The target was a cupredoxin domain-containing protein from Pseudomonadota, possibly a single domain of a longer chain. Its binding site combined exposed loops with neighbouring helices, and the starting design was a helical minibinder of 63 residues.

Target sequence: MKHLLIASALMLASLSSVASPSHGYGFGAPAPASQATRTVEVKLKDIAFEPGSLKVKAGETVRFALVNEGSLPHEFNLGSKAMHVEHQKEMVAMQGKLFTGHGGHEHHADNTVLLQPGQRGELTWTFSESAPIEFACNVPGHYQAGMVGPLTIE

Starting binder: QKKFAKNPKNSKMQEIKERLKRGVLAFKKDGADKDKMDRLFDRYEKADSLEEWDRIGYEILQV

This is the structural model for those sequences.
Amino acid sequence: MKHLLIASALMLASLSSVASPSHGYGFGAPAPASQATRTVEVKLKDIAFEPGSLKVKAGETVRFALVNEGSLPHEFNLGSKAMHVEHQKEMVAMQGKLFTGHGGHEHHADNTVLLQPGQRGELTWTFSESAPIEFACNVPGHYQAGMVGPLTIE
Amino acid sequence: QKKFAKNPKNSKMQEIKERLKRGVLAFKKDGADKDKMDRLFDRYEKADSLEEWDRIGYEILQV
């Protein structure tokens, strides 16, 4: 009995270790949608977000319900400006794959969703106290064309 | 014959075309092959759809 409980505890610790790689974001971590206390709809358009800015609270878990209402592929990505710049380089390298129609699935990062025209998606996030970050589309050229908005963590 | 009425959607599309062009130029920064850039921007100006503008923008970023 006692040895079985110890083995179970070790297995739980191992699962916790696998679940911990998100510590690198600095503004929080991905979370299950079941933990969200509110849902925020975000519409992606050519070349804009609605709403154009977001406010959240530190410690809050928010489910972002996403829809691409435009005719181009777009991205919803949470990050600092520096993170967006780096991600844009990655997306330039993947140009052909962005146009194959395999949406979101091919760009596996915890903080981003790639959406083909008409596609819906979601991103659930628990926010930590941080300086303001941005939500952005990092499809090359779209960020610089203004497809970015401030996200304030109060 | 000249058409005097402008379709607001066409004006919106021209605005997006110019925003995407400026966005690609701002991202590209320096060091581009000028002859290739000139040919690509000529193709960009002749293109008439969002999908073409986005794709040519990708090509500009490869130069």
């Amino acid at each position: 009995m006692k040895h079985l409980l110890i083995a179970s505890a070790l297995m739980l610790a191992s699962l916790s270790s696998v679940a911990s790689p998100s510590h690198g974001y600095g503004f929080g971590a991905p979370a299950p949608a079941s933990q969200a206390t509110r849902t925020v709809e975000v519409k992606l358009k050519d070349i804009a977000f609605e709403p154009g800015s977001l406010k959240v609270k530190a410690g809050e878990t928010v489910r972002f319900a996403l829809v691409n209402e435009g005719s181009l592929p777009h991205e919803f990505n949470l990050g600092s400006k520096a993170m967006h710049v780096e991600h844009q380089k990655e997306m330039v390298a993947m140009q052909g794959k962005l146009f194959t129609g395999h949406g979101g699935h091919e760009h596996h990062a915890d903080n981003t969703v790639l959406l083909q025209p008409g596609q819906r998606g979601e991103l659930t996030w628990t926010f930590s106290e941080s300086a303001p970050i941005e939500f952005a589309c990092n499809v090359p050229g779209h960020y610089q064309a203004g497809m970015v908005g401030p996200l304030t963590i109060e | 014959q000249k058409k005097f009425a402008k379709n607001p959607k066409n004006s919106k599309m021209q605005e997006i075309k110019e925003r995407l062009k400026r966005g690609v130029l701002a991202f590209k920064k320096d060091g581009a092959d000028k002859d290739k850039m000139d040919r690509l921007f000529d193709r960009y100006e002749k293109a008439d759809s969002l999908e073409e503008w986005d794709r040519i923008g990708y090509e500009i970023l490869q130069v």

All structures and changes in binding were predicted computationally, and none was confirmed by measurement. Every swap was made in the binder, on the best design so far, called the parent sequence.

## Trial 1: position 19

Arginine 19, which lay against the target's Ala145 from the first helix, was changed to lysine. The variant was predicted to engage the target about as strongly as the parent sequence and was not kept. Lys19 preserved the contact, plausibly because both side chains are long and positively charged.

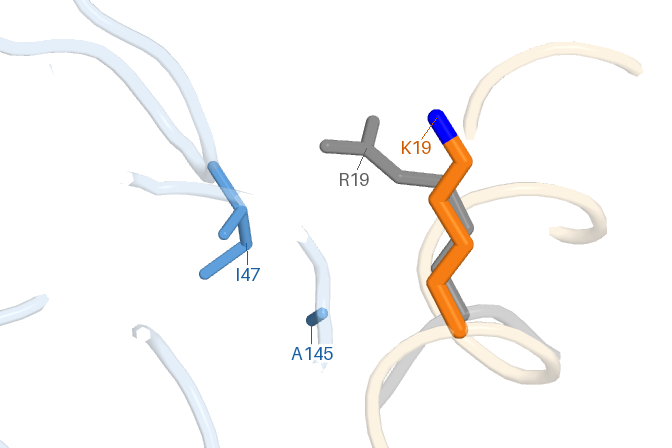
Arginine 19 to lysine near the target's Ile47 and Ala145, with the old side chain gray, the new one orange and target residues blue. Only one of the repeated predictions is pictured each time, with dashes for its possible hydrogen bonds; the discussion ignores those that don't recur across predictions.

## Trial 2: position 51

Glutamate 51, in the third helix, grazed the target's Ser71 and Leu72 and was changed to histidine. The swap hardly moved predicted binding and was dropped. His51 only brushed Leu72, suggesting a peripheral position.

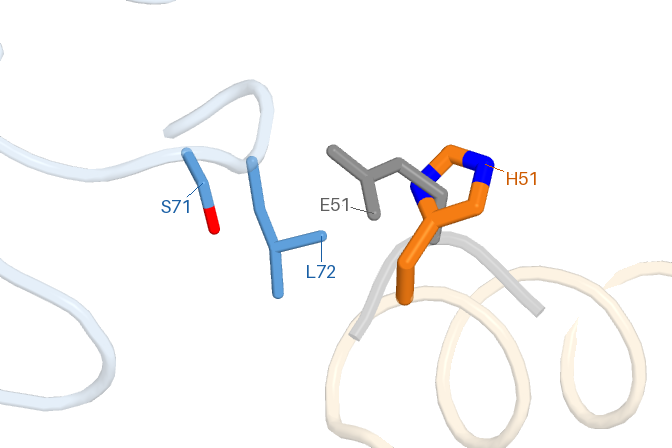
Glutamate 51 to histidine near the target's Ser71 and Leu72.

## Trial 3: positions 20 and 51

Leucine 20, which rested on the target's Ala145, was changed to valine, and glutamate 51 to methionine. Predicted binding got worse, and the variant could not be placed reliably. Valine's shorter reach may have weakened packing, but either swap could have been responsible.

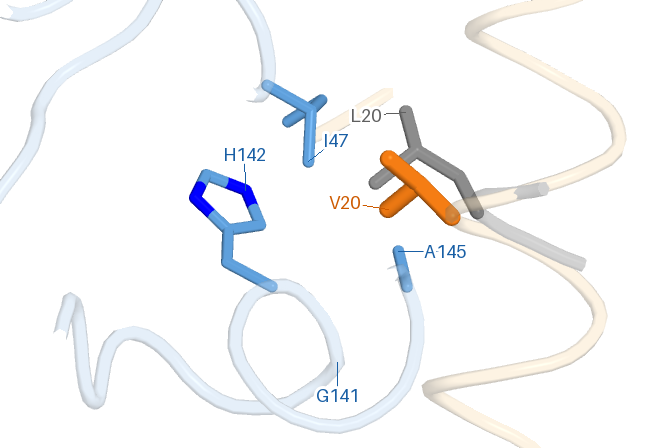
Leucine 20 to valine near the target's Ile47, Gly141, His142 and Ala145.

## Trial 4: positions 20 and 26

Leucine 20 was changed to glutamine, and alanine 26, which had no steady target contact, to glycine. All told, the variant was predicted to bind far more weakly, with an uncertain pose. Glutamine put a polar group at a nonpolar contact, and glycine may have destabilized the first helix.

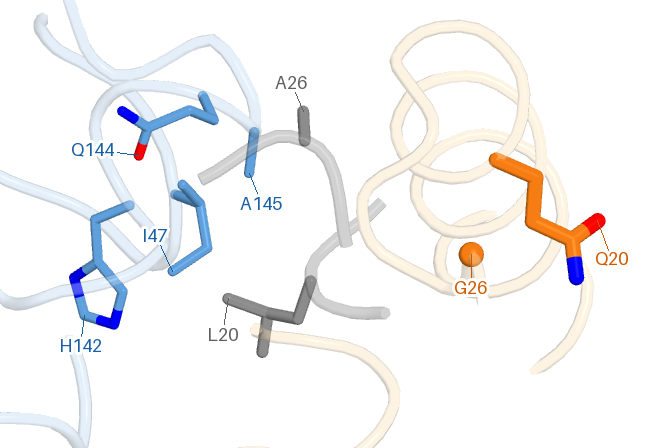
Leucine 20 to glutamine and alanine 26 to glycine, overlaid on the earlier pose near the target's Ile47, His142, Gln144 and Ala145.

## Trial 5: positions 26, 27 and 51

Alanine 26 was changed to arginine, phenylalanine 27 to tyrosine and glutamate 51 to aspartate. Only Phe27 had packed firmly, against the target's Gln88 and Val92. The modelled grip was looser than before. With no dependable pose, the contacts offered no explanation.

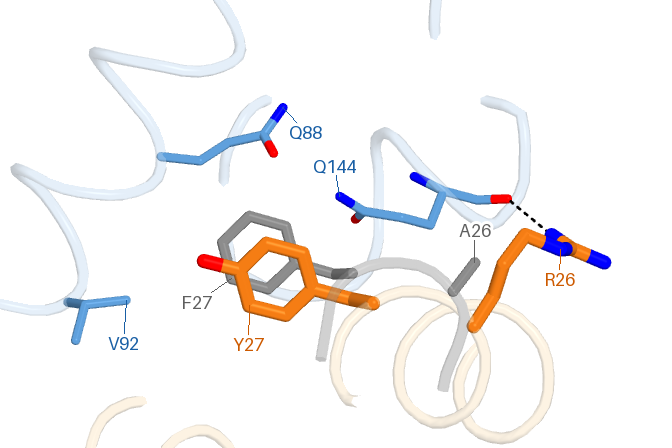
Phenylalanine 27 to tyrosine and alanine 26 to arginine near the target's Gln88, Val92 and Gln144.

## Trial 6: positions 50, 58 and 61

Leucine 50 was changed to tryptophan, tyrosine 58 to methionine and leucine 61 to lysine. On the target, Leu50 had touched Asp46 and Leu72, Tyr58 had touched Gln95 and Pro140, and Leu61 had touched Pro140. The variant was predicted to engage much less strongly, and its placement was unresolved. Added bulk at 50 or a charge beside the nonpolar proline may have disrupted the third helix's contacts.

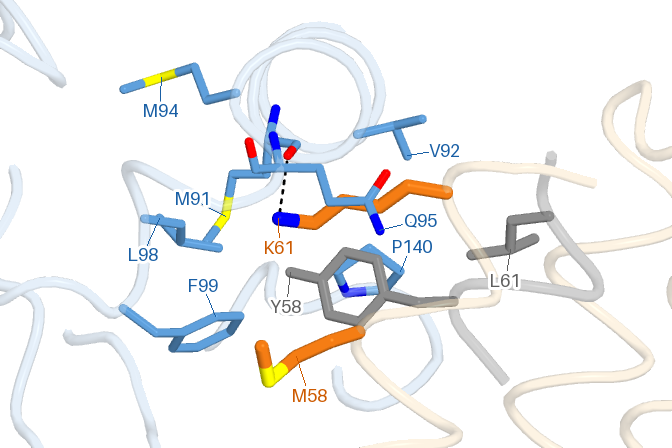
Tyrosine 58 to methionine and leucine 61 to lysine near the target's Val92, Gln95, Phe99 and Pro140.

## Trial 7: position 20

Leucine 20, beside the target's Ala145, was changed to arginine. This single swap impaired predicted binding and left the pose in doubt. Together with the valine and glutamine variants, it suggested that both leucine's shape and its nonpolar character suited this position.

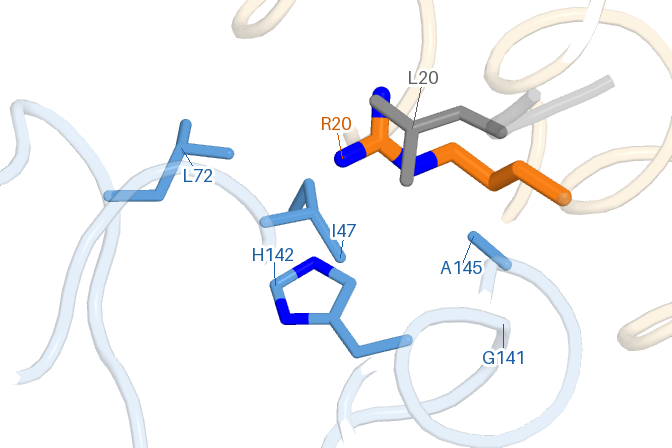
Leucine 20 to arginine near the target's Ile47, Leu72, His142 and Ala145.

## Trial 8: position 23

Glycine 23, in light contact with the target's Gly141, Gln144 and Ala145, was changed to serine. Computed binding got worse, and no reliable pose emerged. The first helix probably approached too closely here to accommodate even a small side chain.

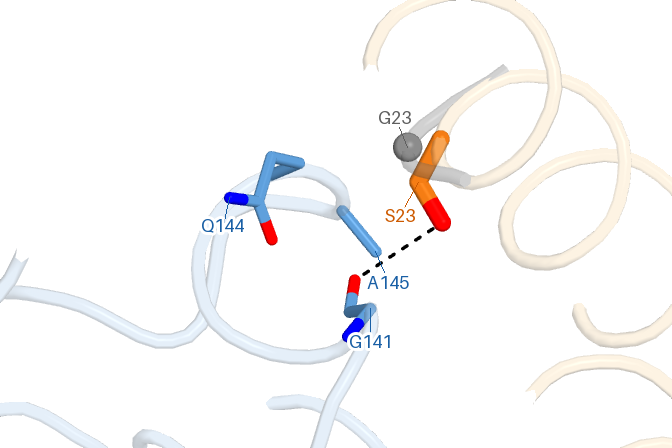
Glycine 23 to serine near the target's Gly141, Gln144 and Ala145.

## Trial 9: positions 50 and 55

Leucine 50, against the target's Asp46 and Leu72, was changed to asparagine, and arginine 55, which lacked a steady partner, to glutamate. Overall, the variant was expected to bind more weakly, and its position was uncertain. A polar amide may have suited Leu72 poorly, though the charge reversal could also have contributed.

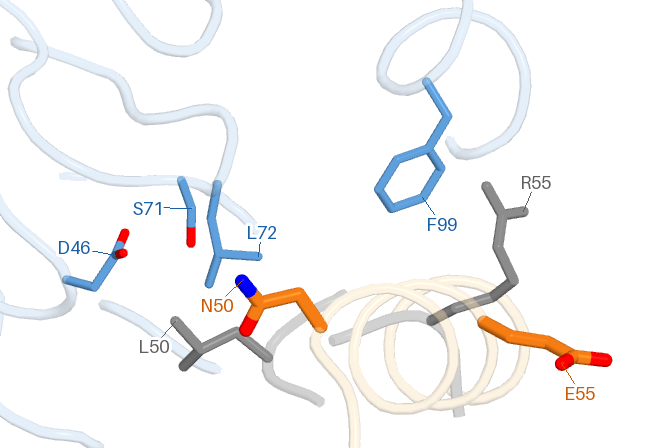
Leucine 50 to asparagine and arginine 55 to glutamate, overlaid on the earlier pose near the target's Asp46, Ser71, Leu72 and Phe99.

## Trial 10: positions 19 and 50

Arginine 19, on the target's Ala145, was changed to lysine, and leucine 50, on its Asp46 and Leu72, to valine. The predicted grip was far tighter, and the variant became the parent sequence. Val50 kept leucine's partners and added the target's Ile47. Binder Glu51 settled against Ser71, while binder Tyr58 left Gln95. Since Lys19 alone had been neutral, valine probably drove the gain, its compact nonpolar side chain fitting the loops better.

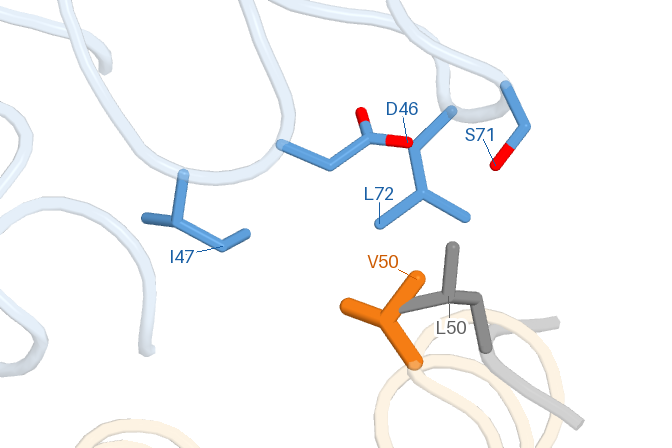
Leucine 50 to valine near the target's Asp46, Ile47, Ser71 and Leu72.

## Trial 11: positions 16, 20 and 54

Isoleucine 16 was changed to leucine, leucine 20 to glutamine and aspartate 54 to glutamate. On the target, Ile16 had touched Ile47, Leu20 had touched Gly141 and Ala145, and Asp54 had lain on Leu72 and hydrogen-bonded to His142. The variant was modelled to engage far less strongly and lacked a trustworthy pose. Gln20 had also featured in trial 4, making it a suspect, although it was never tested alone.

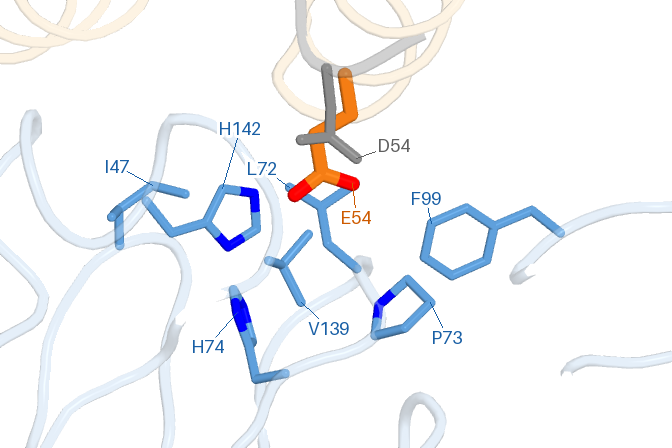
Aspartate 54 to glutamate, overlaid on the earlier pose near the target's Leu72, Phe99, Val139 and His142.

## Trial 12: positions 19, 51 and 62

Lysine 19 and glutamate 51 were each changed to tryptophan, and glutamine 62 to leucine. Lys19 had touched the target's Ala145, Glu51 had hydrogen-bonded to its Ser71, and Gln62 had grazed its Gln95. The swaps severely impaired predicted binding, and the variant could not be positioned with confidence. Two large rings may have crowded the interface, and tryptophan could not accept a hydrogen bond as glutamate can.

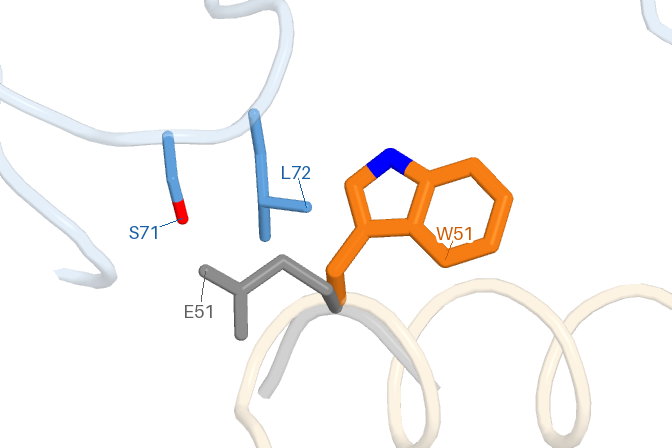
Glutamate 51 to tryptophan near the target's Ser71 and Leu72.

## Trial 13: positions 27, 54 and 58

Phenylalanine 27 and aspartate 54 were each changed to glutamine, and tyrosine 58 to valine. On the target, Phe27 had contacted Gln88 and Val92, Asp54 had contacted Leu72 and His142, and Tyr58 now lay on Gly96. Predicted binding got better, and all three swaps were carried forward.

Gln27 hydrogen-bonded to the target's Gly141 backbone and lay against its Gln144. Gln54 retained the His142 bond, added one to the Pro140 backbone and packed against Leu72, Phe99 and His142. Val58 rested on Pro140. In the first helix, binder Ile16 moved from the target's Ile47 to Asp46, Lys19 bonded to the Ile47 backbone, and Leu20 left Gly141 and Ala145. Unlike phenylalanine or a carboxylate, glutamine can donate hydrogen bonds to backbone carbonyls, which may explain the gain, though no swap was isolated.

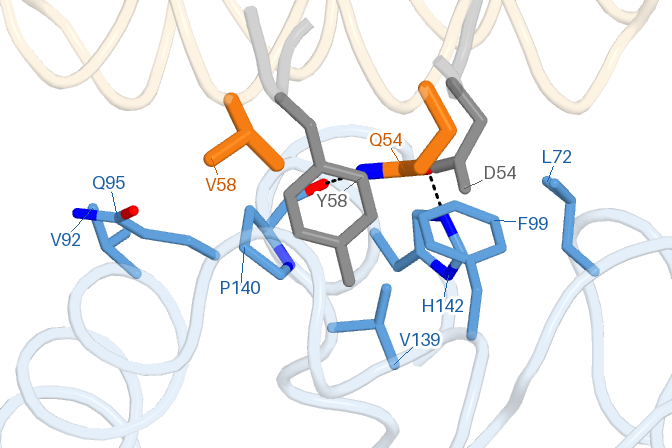
Aspartate 54 to glutamine and tyrosine 58 to valine near the target's Leu72, Phe99, Pro140 and His142.

## Trial 14: position 61

Leucine 61, which spanned the target's Val92 and Pro140, was changed to valine. On balance, the variant was predicted to bind far more weakly and was discarded. Val61 reached only Pro140, and the pose shifted. Binder Ala26 lost the target's Gln144 and Gln27 lost its bond to Gly141, despite new contacts at Ile16 and Lys19. Leucine's extra length probably anchored this end of the helix.

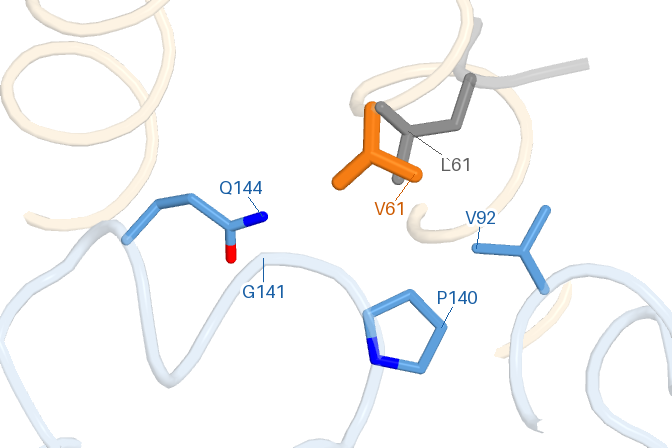
Leucine 61 to valine near the target's Val92, Pro140, Gly141 and Gln144.

## Trial 15: position 44

Tyrosine 44, in the second helix and without a steady target contact, was changed to phenylalanine. The computed grip was tighter than before, and the swap was retained. Phe44 made no steady contact either, but binder Lys19 gained a hydrogen bond to the target's Asp46 backbone, while Leu20 lost contact with its Ile47. Removing the hydroxyl may have adjusted packing within the binder, though the contacts did not establish this.

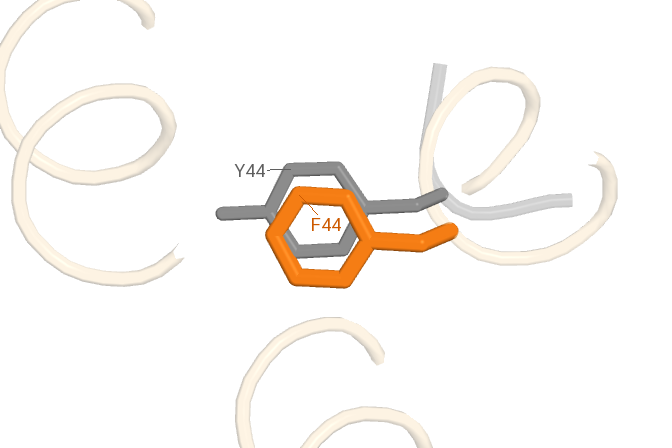
Tyrosine 44 to phenylalanine, with no target residue close enough to be drawn.

## Trial 16: positions 43, 57 and 59

Arginine 43 was changed to glutamate, glycine 57 to alanine and glutamate 59 to glutamine. Only Glu59 had brushed the target, at Gln95. The variant was predicted to engage about as strongly as the parent sequence and was not adopted. None of the new residues held a steady contact, which probably explained the tolerance, although binder Glu51 lost its packing on the target's Phe99.

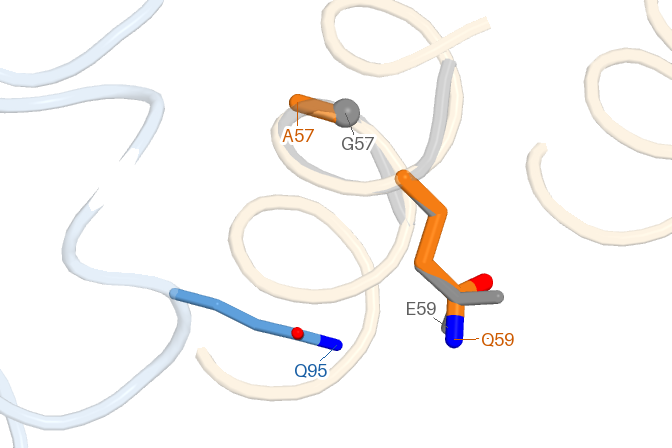
Glutamate 59 to glutamine and glycine 57 to alanine, with the target's Gln95.

## What the predictions favored

The best design came from trial 15 and carried Lys19, Gln27, Phe44, Val50, Gln54 and Val58. It had a confidently modelled interface and was predicted to bind far better than the starting design.

Final binder: QKKFAKNPKNSKMQEIKEKLKRGVLAQKKDGADKDKMDRLFDRFEKADSVEEWQRIGVEILQV

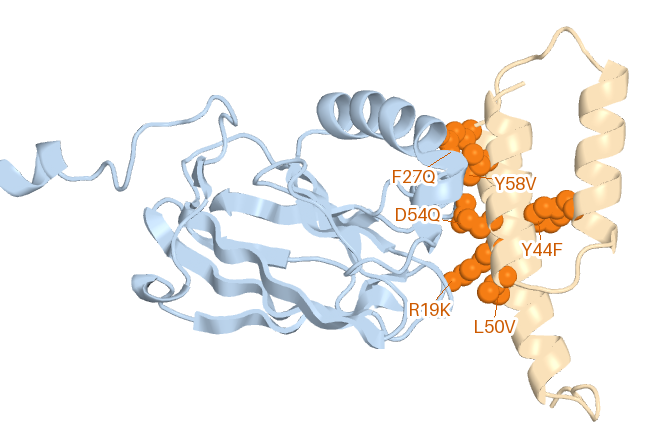
The final complex, with the target pale blue, the binder pale orange and side chains that differ from the start as orange spheres.

The predictions favored nonpolar side chains of matched size along the binder's third helix: compact Val50 on the target's Ser71 and Leu72, Val58 on Gln95 and Pro140, and the longer Leu61 bridging Val92 and Pro140. Among these, the binder's neutral Gln54 hydrogen-bonded to the target's Pro140 backbone and His142. Binder Glu51 packed on the target's Phe99, and Gln62 bonded to its Val92 backbone.

In the first helix, the favored design used long polar side chains. Lys12 formed a salt bridge with the target's Asp46, Lys19 bonded to that residue's backbone, and Gln27 bonded to the Gly141 backbone. Binder Ile16 and Ala26 added packing on the target's Asp46 and Gln144, respectively. Away from the interface, phenylalanine was preferred to tyrosine at 44.

Single swaps argued against serine at binder position 23, arginine at 20 and, most strongly, valine at 61. Combined swaps gave less certain grounds for avoiding other replacements of Leu20, a bulky or polar residue at 50, and tryptophan at 19 or 51.